User: A phenylalanine on a loop marks the site on my target, a cyclophilin TM1367-like domain-containing protein from Thermofilum. The binder is a helical minibinder of 64 residues.

Target sequence: MPRKIEITIEKFGKQLAVLELKEAQIPLSFSNLSQLTRLVTVVKKAGPLLLINIQLPMSPEGSIASGYKTGEVLTVPSSKSLAIVTQDKDSLPLEVYKAGTVKDGLENLLKLEDGSIVTLKARIIAEEEQTV

Starting binder: NRRRLEEEVRALTKELIREMDRNQGLSEEEKSDFRQMMQLYVEKGTDAQLEQVIRELKEEIAKQ

In silico complex, binder last:
Amino acid sequence: MPRKIEITIEKFGKQLAVLELKEAQIPLSFSNLSQLTRLVTVVKKAGPLLLINIQLPMSPEGSIASGYKTGEVLTVPSSKSLAIVTQDKDSLPLEVYKAGTVKDGLENLLKLEDGSIVTLKARIIAEEEQTV
Amino acid sequence: NRRRLEEEVRALTKELIREMDRNQGLSEEEKSDFRQMMQLYVEKGTDAQLEQVIRELKEEIAKQ
Repeated sequence: MPRKIEITIEKFGKQLAVLELKEAQIPLSFSNLSQLTRLVTVVKKAGPLLLINIQLPMSPEGSIASGYKTGEVLTVPSSKSLAIVTQDKDSLPLEVYKAGTVKDGLENLLKLEDGSIVTLKARIIAEEEQTV
Repeated sequence: NRRRLEEEVRALTKELIREMDRNQGLSEEEKSDFRQMMQLYVEKGTDAQLEQVIRELKEEIAKQ
């Protein structure tokens, strides 16, 4: 049964955003990503992307995506990072893979300064437990 | 001058931890997160990033 990873991004103990990554989109990387529980790390701005260093290995998935919409979350295996799309783009100069979306708080992420330090808190969500 | 920025980040982080702990309670994990944030800024932040986080820390403390 496909699962999801919910990642809460916090700064100064306050929730800025929630990301939702789907096992169905990243089946090869999900096992490593599921090991992410709590991490203090850096966010960097890179053109149309916010890069979040997660320091975990990830695998190329079955197909490289084309066409990226603001609010999508990508994996970037080459840099052990997640990327949040901040501006619509047809292509990117990196091999990236669609993993999910920003579920909440995109506006707060857009306001982050380059080099900000945030806390990531990840949990795995079973599909049946979300039906309340 | 780098030393002054580092000392200020450390002092403000400790103050924020104390204020938040008093007002809402902080777990040991949450306190550790703040200390790790402080250490990353001190070790790897540019002077401009330290100046920015100092402003942000002061704003957060004022909200307490």

How do they meet?

Reply: That residue, the target's Phe12, lies against the binder's second and third helices. The second helix also covers the target's Val40 and Ile117, while acidic binder residues pair with the target's Lys11, Lys14 and Arg38. Every structure and outcome here comes from a structure prediction model, with no binding measurements behind it.

User: Compare each candidate with the best design so far, the parent sequence. The first has alanine in place of Leu57, which rests against the target's Phe12 from the third helix. Describe the predicted binding consequence.

Reply: Decline, and a large one. The binder can no longer be placed with confidence. Alanine is probably too short to supply leucine's hydrophobic packing.

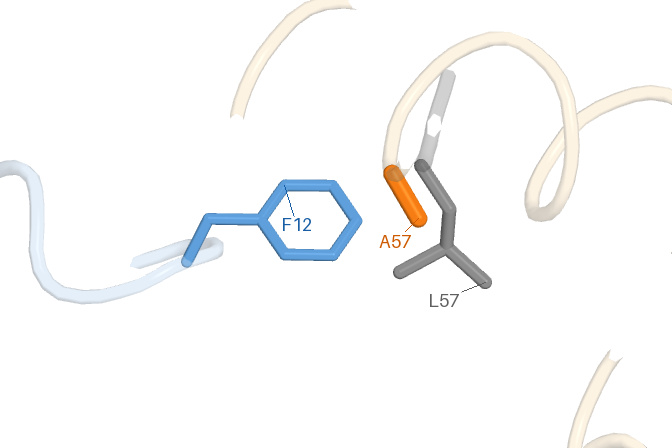
Alanine in place of Leu57 near the target's Phe12, with the old side chain gray, the new one orange and target residues blue. Dashes in these pictures mark polar contacts in a single prediction; the discussion ignores those that don't recur across predictions.

User: Glu30, in the binder's second helix, only grazes the target's Arg38. Is aspartate in its place worth pursuing?

Reply: Yes, it is predicted to bind far better, and it becomes the parent sequence. Asp30 forms salt bridges with the target's Arg38 and Lys121, and the binder's Phe34 gains contact with the target's Gly13. The charge is unchanged, so the shorter side chain likely positions it better.

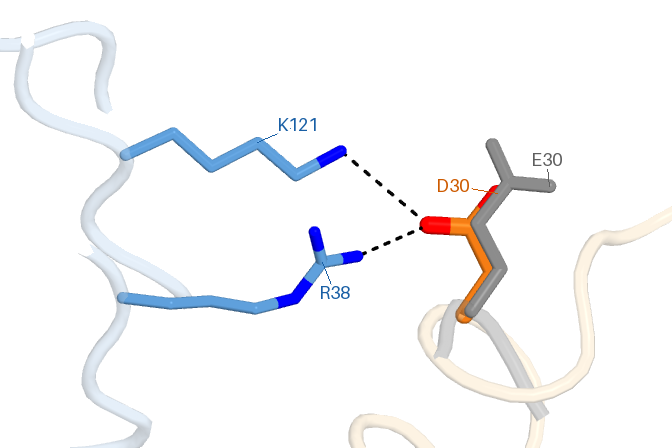
Aspartate in place of Glu30, with the target's Arg38 and Lys121.

User: The binder's Asp33 forms a salt bridge with the target's Arg38 and touches its Val40. Does serine there push the predicted affinity up or down?

Reply: Down, sharply. Ser33 hydrogen-bonds to Arg38, but the charge pairing and the Val40 contact are gone. A small neutral group seems a poor replacement, even though the binder's Val53 gains contact with the target's Phe12.

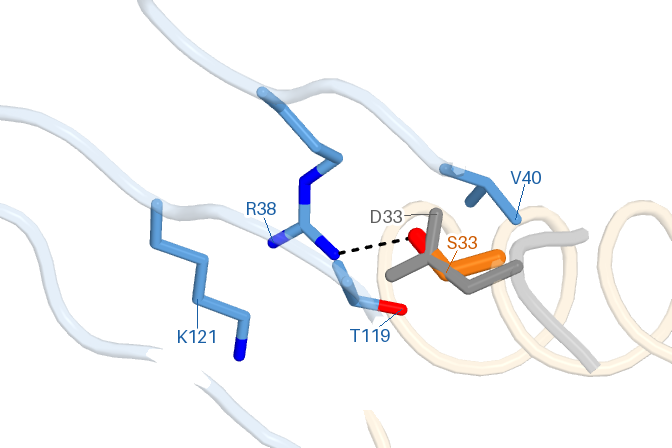
Serine in place of Asp33, with the target's Arg38, Val40, Thr119 and Lys121.

User: Take glutamine in place of Leu40, a second-helix residue lying on the target's Val40 and Ile117. What is the predicted effect, in brief?

Reply: A steep decline. No reliable bound arrangement emerges, so there are no new contacts to read. Those two strand residues offer a nonpolar surface, where burying an amide would presumably leave its hydrogen bonds unsatisfied.

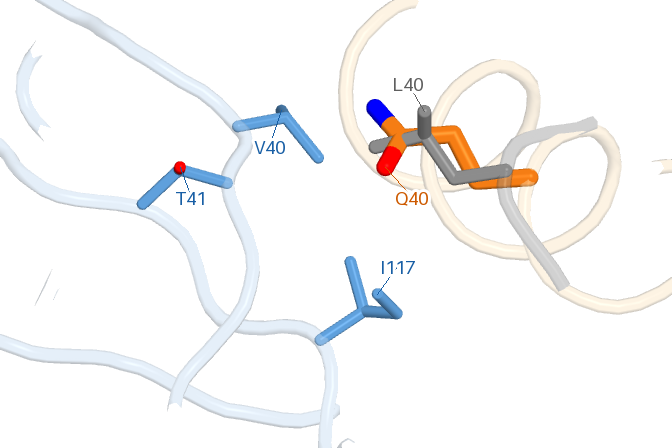
Glutamine in place of Leu40, with the target's Val40, Thr41 and Ile117.

User: Gln49, in the binder's third helix, hydrogen-bonds to the backbone of the target's Asp114. Is asparagine in its place worth taking further?

Reply: Yes, modelled binding improves, and Asn49 joins Asp30 in the parent sequence. It keeps the hydrogen bond and also lies against the target's Gly115, while the binder's Tyr41 gains a hydrogen bond to the target's Lys11. The shorter amide may let the helix sit more snugly there.

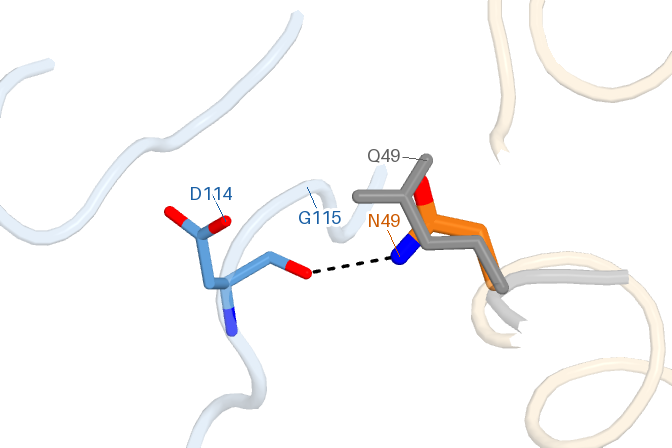
Asparagine in place of Gln49, with the target's Asp114 and Gly115.

User: The binder's Lys63 sits near another positive charge, the target's Lys14. In your opinion, does glutamate in its place move affinity up or down?

Reply: Neither, it seems: the prediction is about level, so the parent sequence stays. Glu63 does form a salt bridge with Lys14, and the binder's Asp33 adds packing against the target's Arg38. An ion pair so near the chain's end may be too mobile and wet to add much.

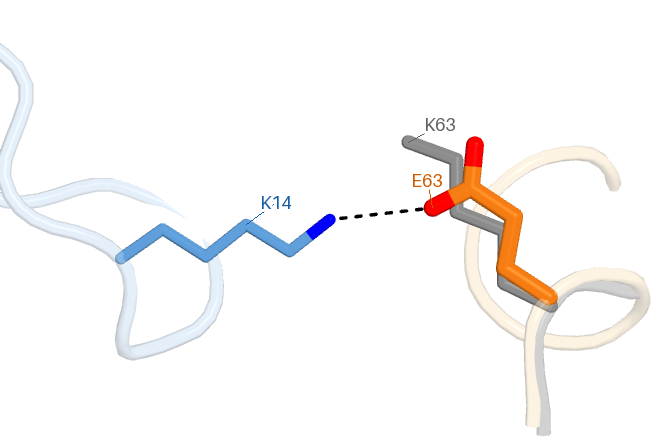
Glutamate in place of Lys63, with the target's Lys14.

User: Consider leucine in place of Phe34, which contacts the target's Phe12 and Gly13. A verdict on the expected change in binding?

Reply: None, or close to it, and the substitution is not kept. Leu34 loses Gly13 but still meets Phe12, suggesting that hydrophobic bulk serves here without an aromatic ring.

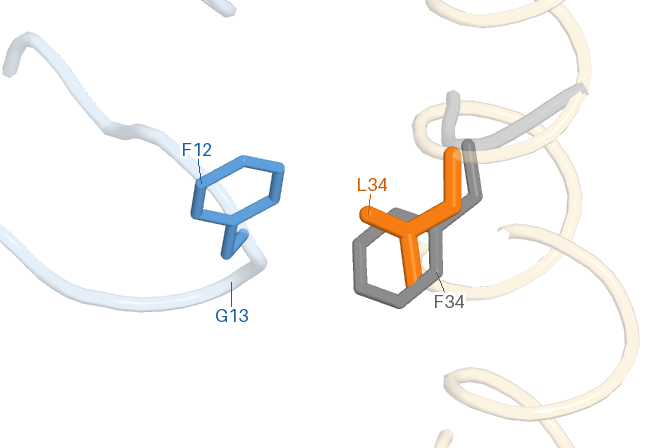
Leucine in place of Phe34, with the target's Phe12 and Gly13.

User: In the parent sequence, Glu29 leans on the target's Arg38 from the second helix. Is aspartate in its place worth pursuing?

Reply: Not for binding, which is predicted to stay about the same. Asp29 leans on Arg38 too. Unlike the same shortening at binder position 30, this one creates no salt bridge, which may be why it gains nothing.

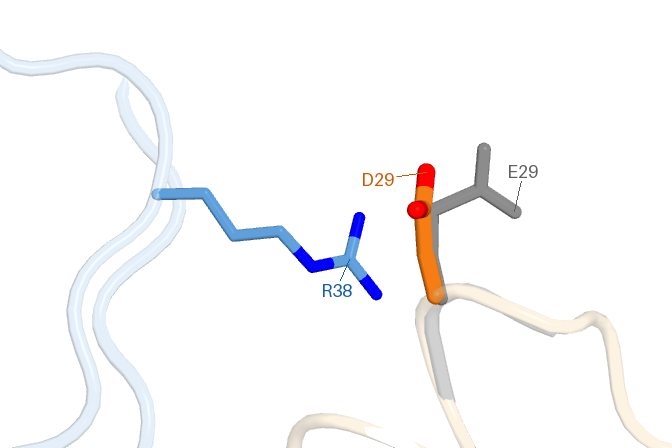
Aspartate in place of Glu29, with the target's Arg38.

User: Glu60, in the binder's third helix, touches the target's Phe12 and pairs with its Lys14. Which way does lysine in its place push affinity?

Reply: Down, by the prediction. Lys60 hardly reaches either residue. The binder's Gln52 and Glu56 also lose their packing on the target's Glu113 and Phe12, respectively, although the second helix gains some contacts. Reversing the charge beside Lys14 probably loosens the third helix's hold.

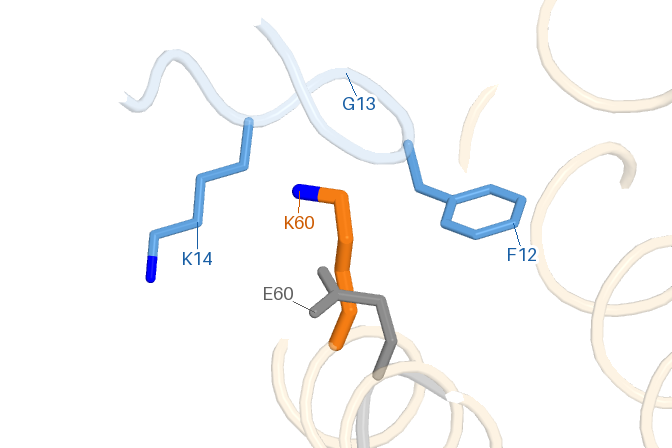
Lysine in place of Glu60, with the target's Phe12, Gly13 and Lys14.

User: Now take phenylalanine in place of Glu56, which forms a salt bridge with the target's Lys11 and flanks its Phe12. Sum up the predicted consequence.

Reply: A large decline, with no dependable placement of the binder. Phenylalanine cannot form that salt bridge, and its ring may also crowd the target's loop.

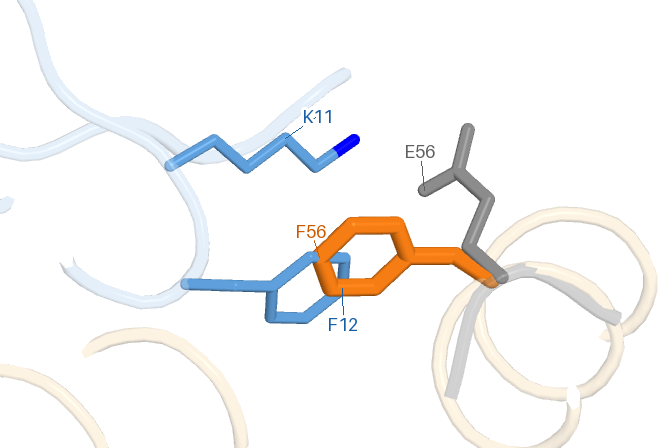
Phenylalanine in place of Glu56, laid onto the parent's pose, with the target's Lys11 and Phe12.

User: Back to the binder's Glu29, resting on the target's Arg38. Does leucine in its place merit pursuit?

Reply: Not for binding; the computed result is essentially unchanged. Leu29 rests on Arg38 as well. With glutamate, aspartate and leucine faring alike, charge appears dispensable here, perhaps because the binder's Asp30 and Asp33 already pair with that arginine.

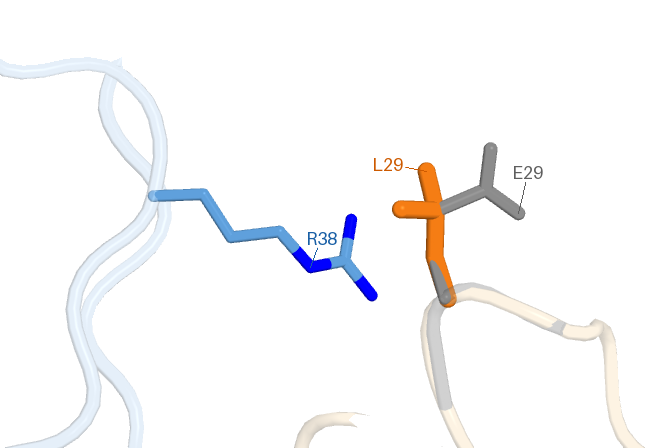
Leucine in place of Glu29, with the target's Arg38.

User: Met37, in the binder's second helix, spans the target's Phe12 and Ile117. Would arginine in its place raise or lower affinity?

Reply: It lowers predicted affinity greatly. Arg37 keeps both contacts and even hydrogen-bonds to the Ile117 backbone, but it presses against the target's Lys11, which loses its hydrogen bond to the binder's Tyr41. A positive charge in a hydrophobic spot, next to a lysine, likely costs more than the new bond returns.

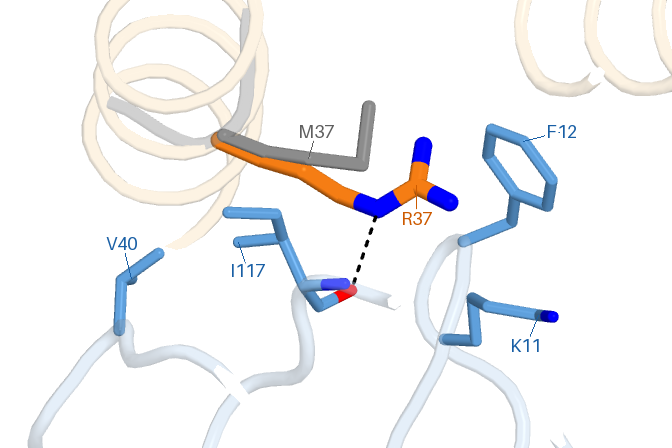
Arginine in place of Met37, with the target's Lys11, Phe12, Val40 and Ile117.

User: What about tyrosine in place of Lys63, the binder lysine close to the target's Lys14? Give the modelled effect on binding.

Reply: Decline. Tyr63 lies against the target's Phe12 and hydrogen-bonds to its backbone, but the binder sits differently on the target. Those contacts alone don't explain the loss; the shifted arrangement may fit less well overall.

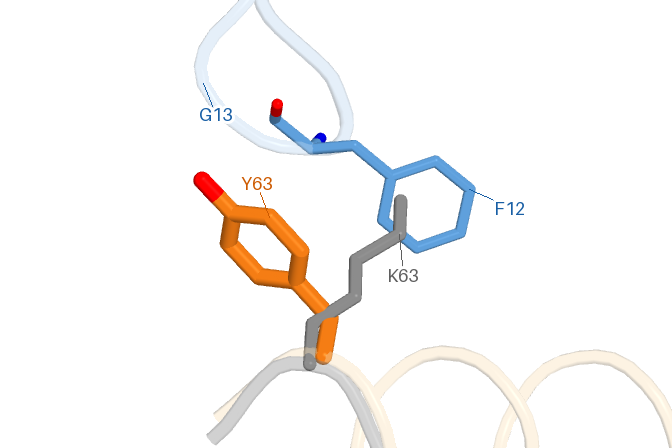
Tyrosine in place of Lys63, with the parent laid onto the new pose and the target's Phe12 and Gly13 drawn.

User: Val53, in the binder's third helix, just brushes the target's Phe12. Is a candidate with lysine there worth following up?

Reply: No, it is expected to bind far worse, and its position on the target becomes uncertain. A long, charged side chain might disturb the packing of the binder's helices or repel the target's nearby Lys11.

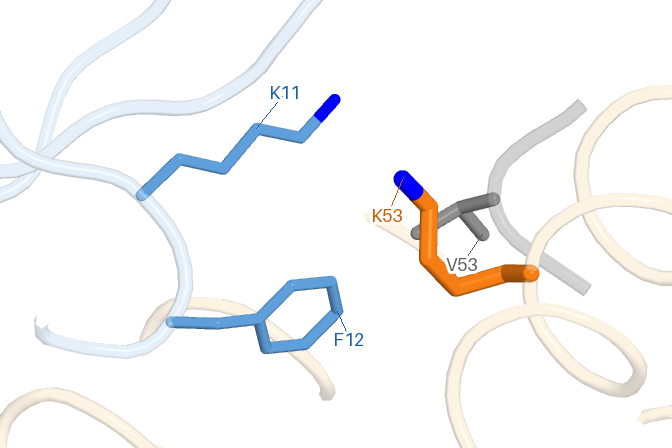
Lysine in place of Val53, with the target's Lys11 and Phe12.

User: Met20, in the binder's first helix, also makes only glancing contact with the target's Phe12. Does valine in its place send affinity up or down?

Reply: Far down, in the prediction. Val20 has no consistent target contact, and the binder's Leu16 comes away from Phe12. The binder's Tyr41 trades the target's Lys11 and Ser116 for Phe12, while its Leu40 picks up the target's Thr41. Methionine may support the surrounding side chains in a way that short, branched valine cannot.

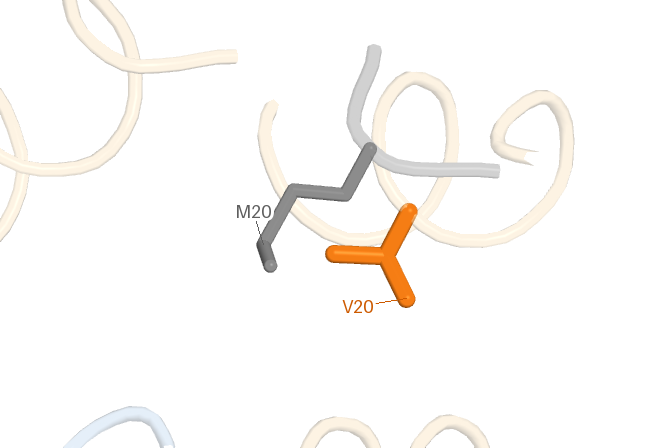
Valine in place of Met20, with the parent laid onto the new pose and no target residue near enough to draw.

User: Consider glutamate in place of Leu57, which sits against the target's Phe12. What is your short verdict on predicted binding?

Reply: A large decline. Glu57 still touches Phe12, so the contacts don't account for it. Since alanine also fares badly, this position seems to need both size and hydrophobic character.

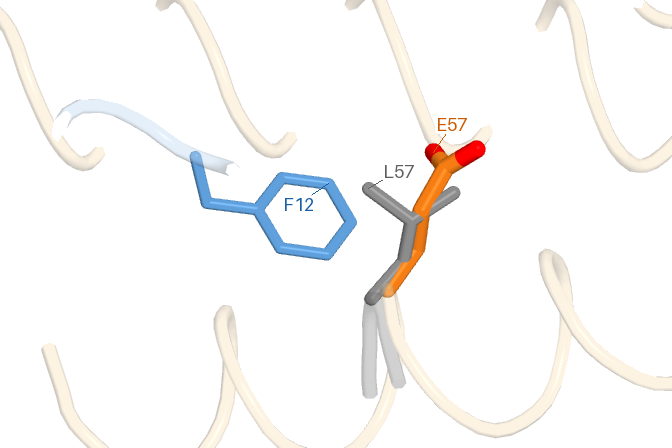
Glutamate in place of Leu57, with the target's Phe12.

User: Is leucine in place of Glu56 worth pursuing, given that the glutamate pairs with the target's Lys11 and touches its Phe12?

Reply: No, modelled binding is worse. Leu56 touches both but forms no salt bridge, and the binder's Glu60 loses the target's Phe12 and Lys14, though the second helix gains some packing. As with phenylalanine here, nonpolar bulk apparently cannot stand in for the charge.

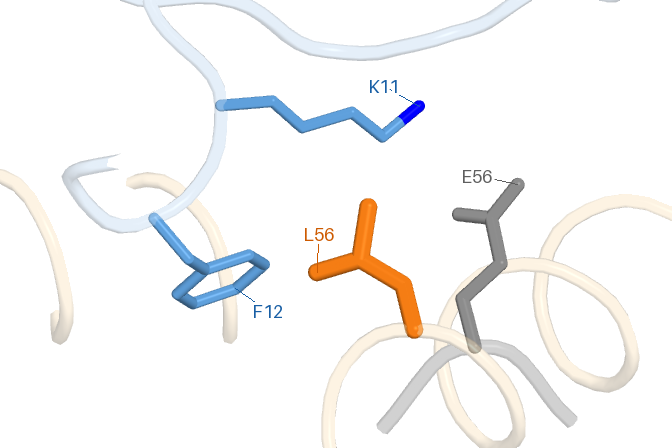
Leucine in place of Glu56, with the target's Lys11 and Phe12.

User: Which design comes out best overall?

Reply: The one with aspartate in place of Glu30 and asparagine in place of Gln49. It is predicted to bind far better than the starting binder, with a confidently modelled interface.

Final binder: NRRRLEEEVRALTKELIREMDRNQGLSEEDKSDFRQMMQLYVEKGTDANLEQVIRELKEEIAKQ

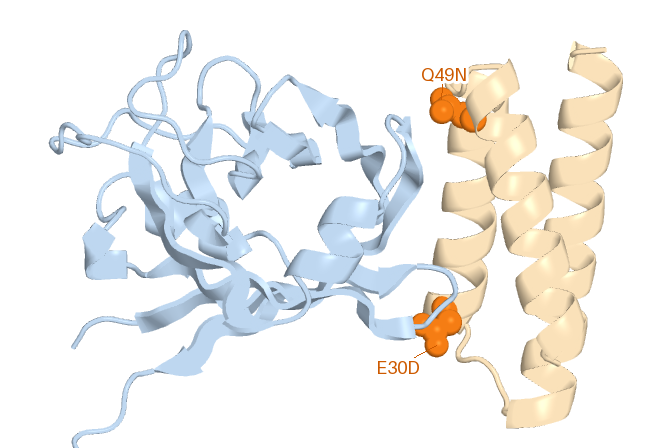
The whole final complex, with the target pale blue, the binder pale orange and the side chains that differ from the start as orange spheres.

User: What does this target want from a binder?

Reply: The predictions favor hydrophobic cover over the target's Phe12, Val40 and Ile117, supplied by the binder's Met37, Leu40 and Leu57, with phenylalanine or leucine at position 34. They also favor keeping the binder's Met20 and Val53, despite how little those touch the target.

Around that center, they favor acidic binder residues facing the target's positive charges: Asp30 for Arg38 and Lys121, Asp33 for Arg38, Glu56 for Lys11 and Glu60 for Lys14. Reach appears to matter too, since the shorter acid does better at binder position 30 and the shorter amide at 49. The binder's Tyr41 hydrogen-bonds to the target's Lys11 and Ile117 backbone, though no candidate tests it directly.

Binder position 29 tolerates aspartate or leucine, and 63 tolerates glutamate but not tyrosine. The changes to avoid, by these predictions, are shrinking the hydrophobic side chains at 20 or 57, putting polar or charged groups into the hydrophobic center, and giving up the acids at 33, 56 or 60.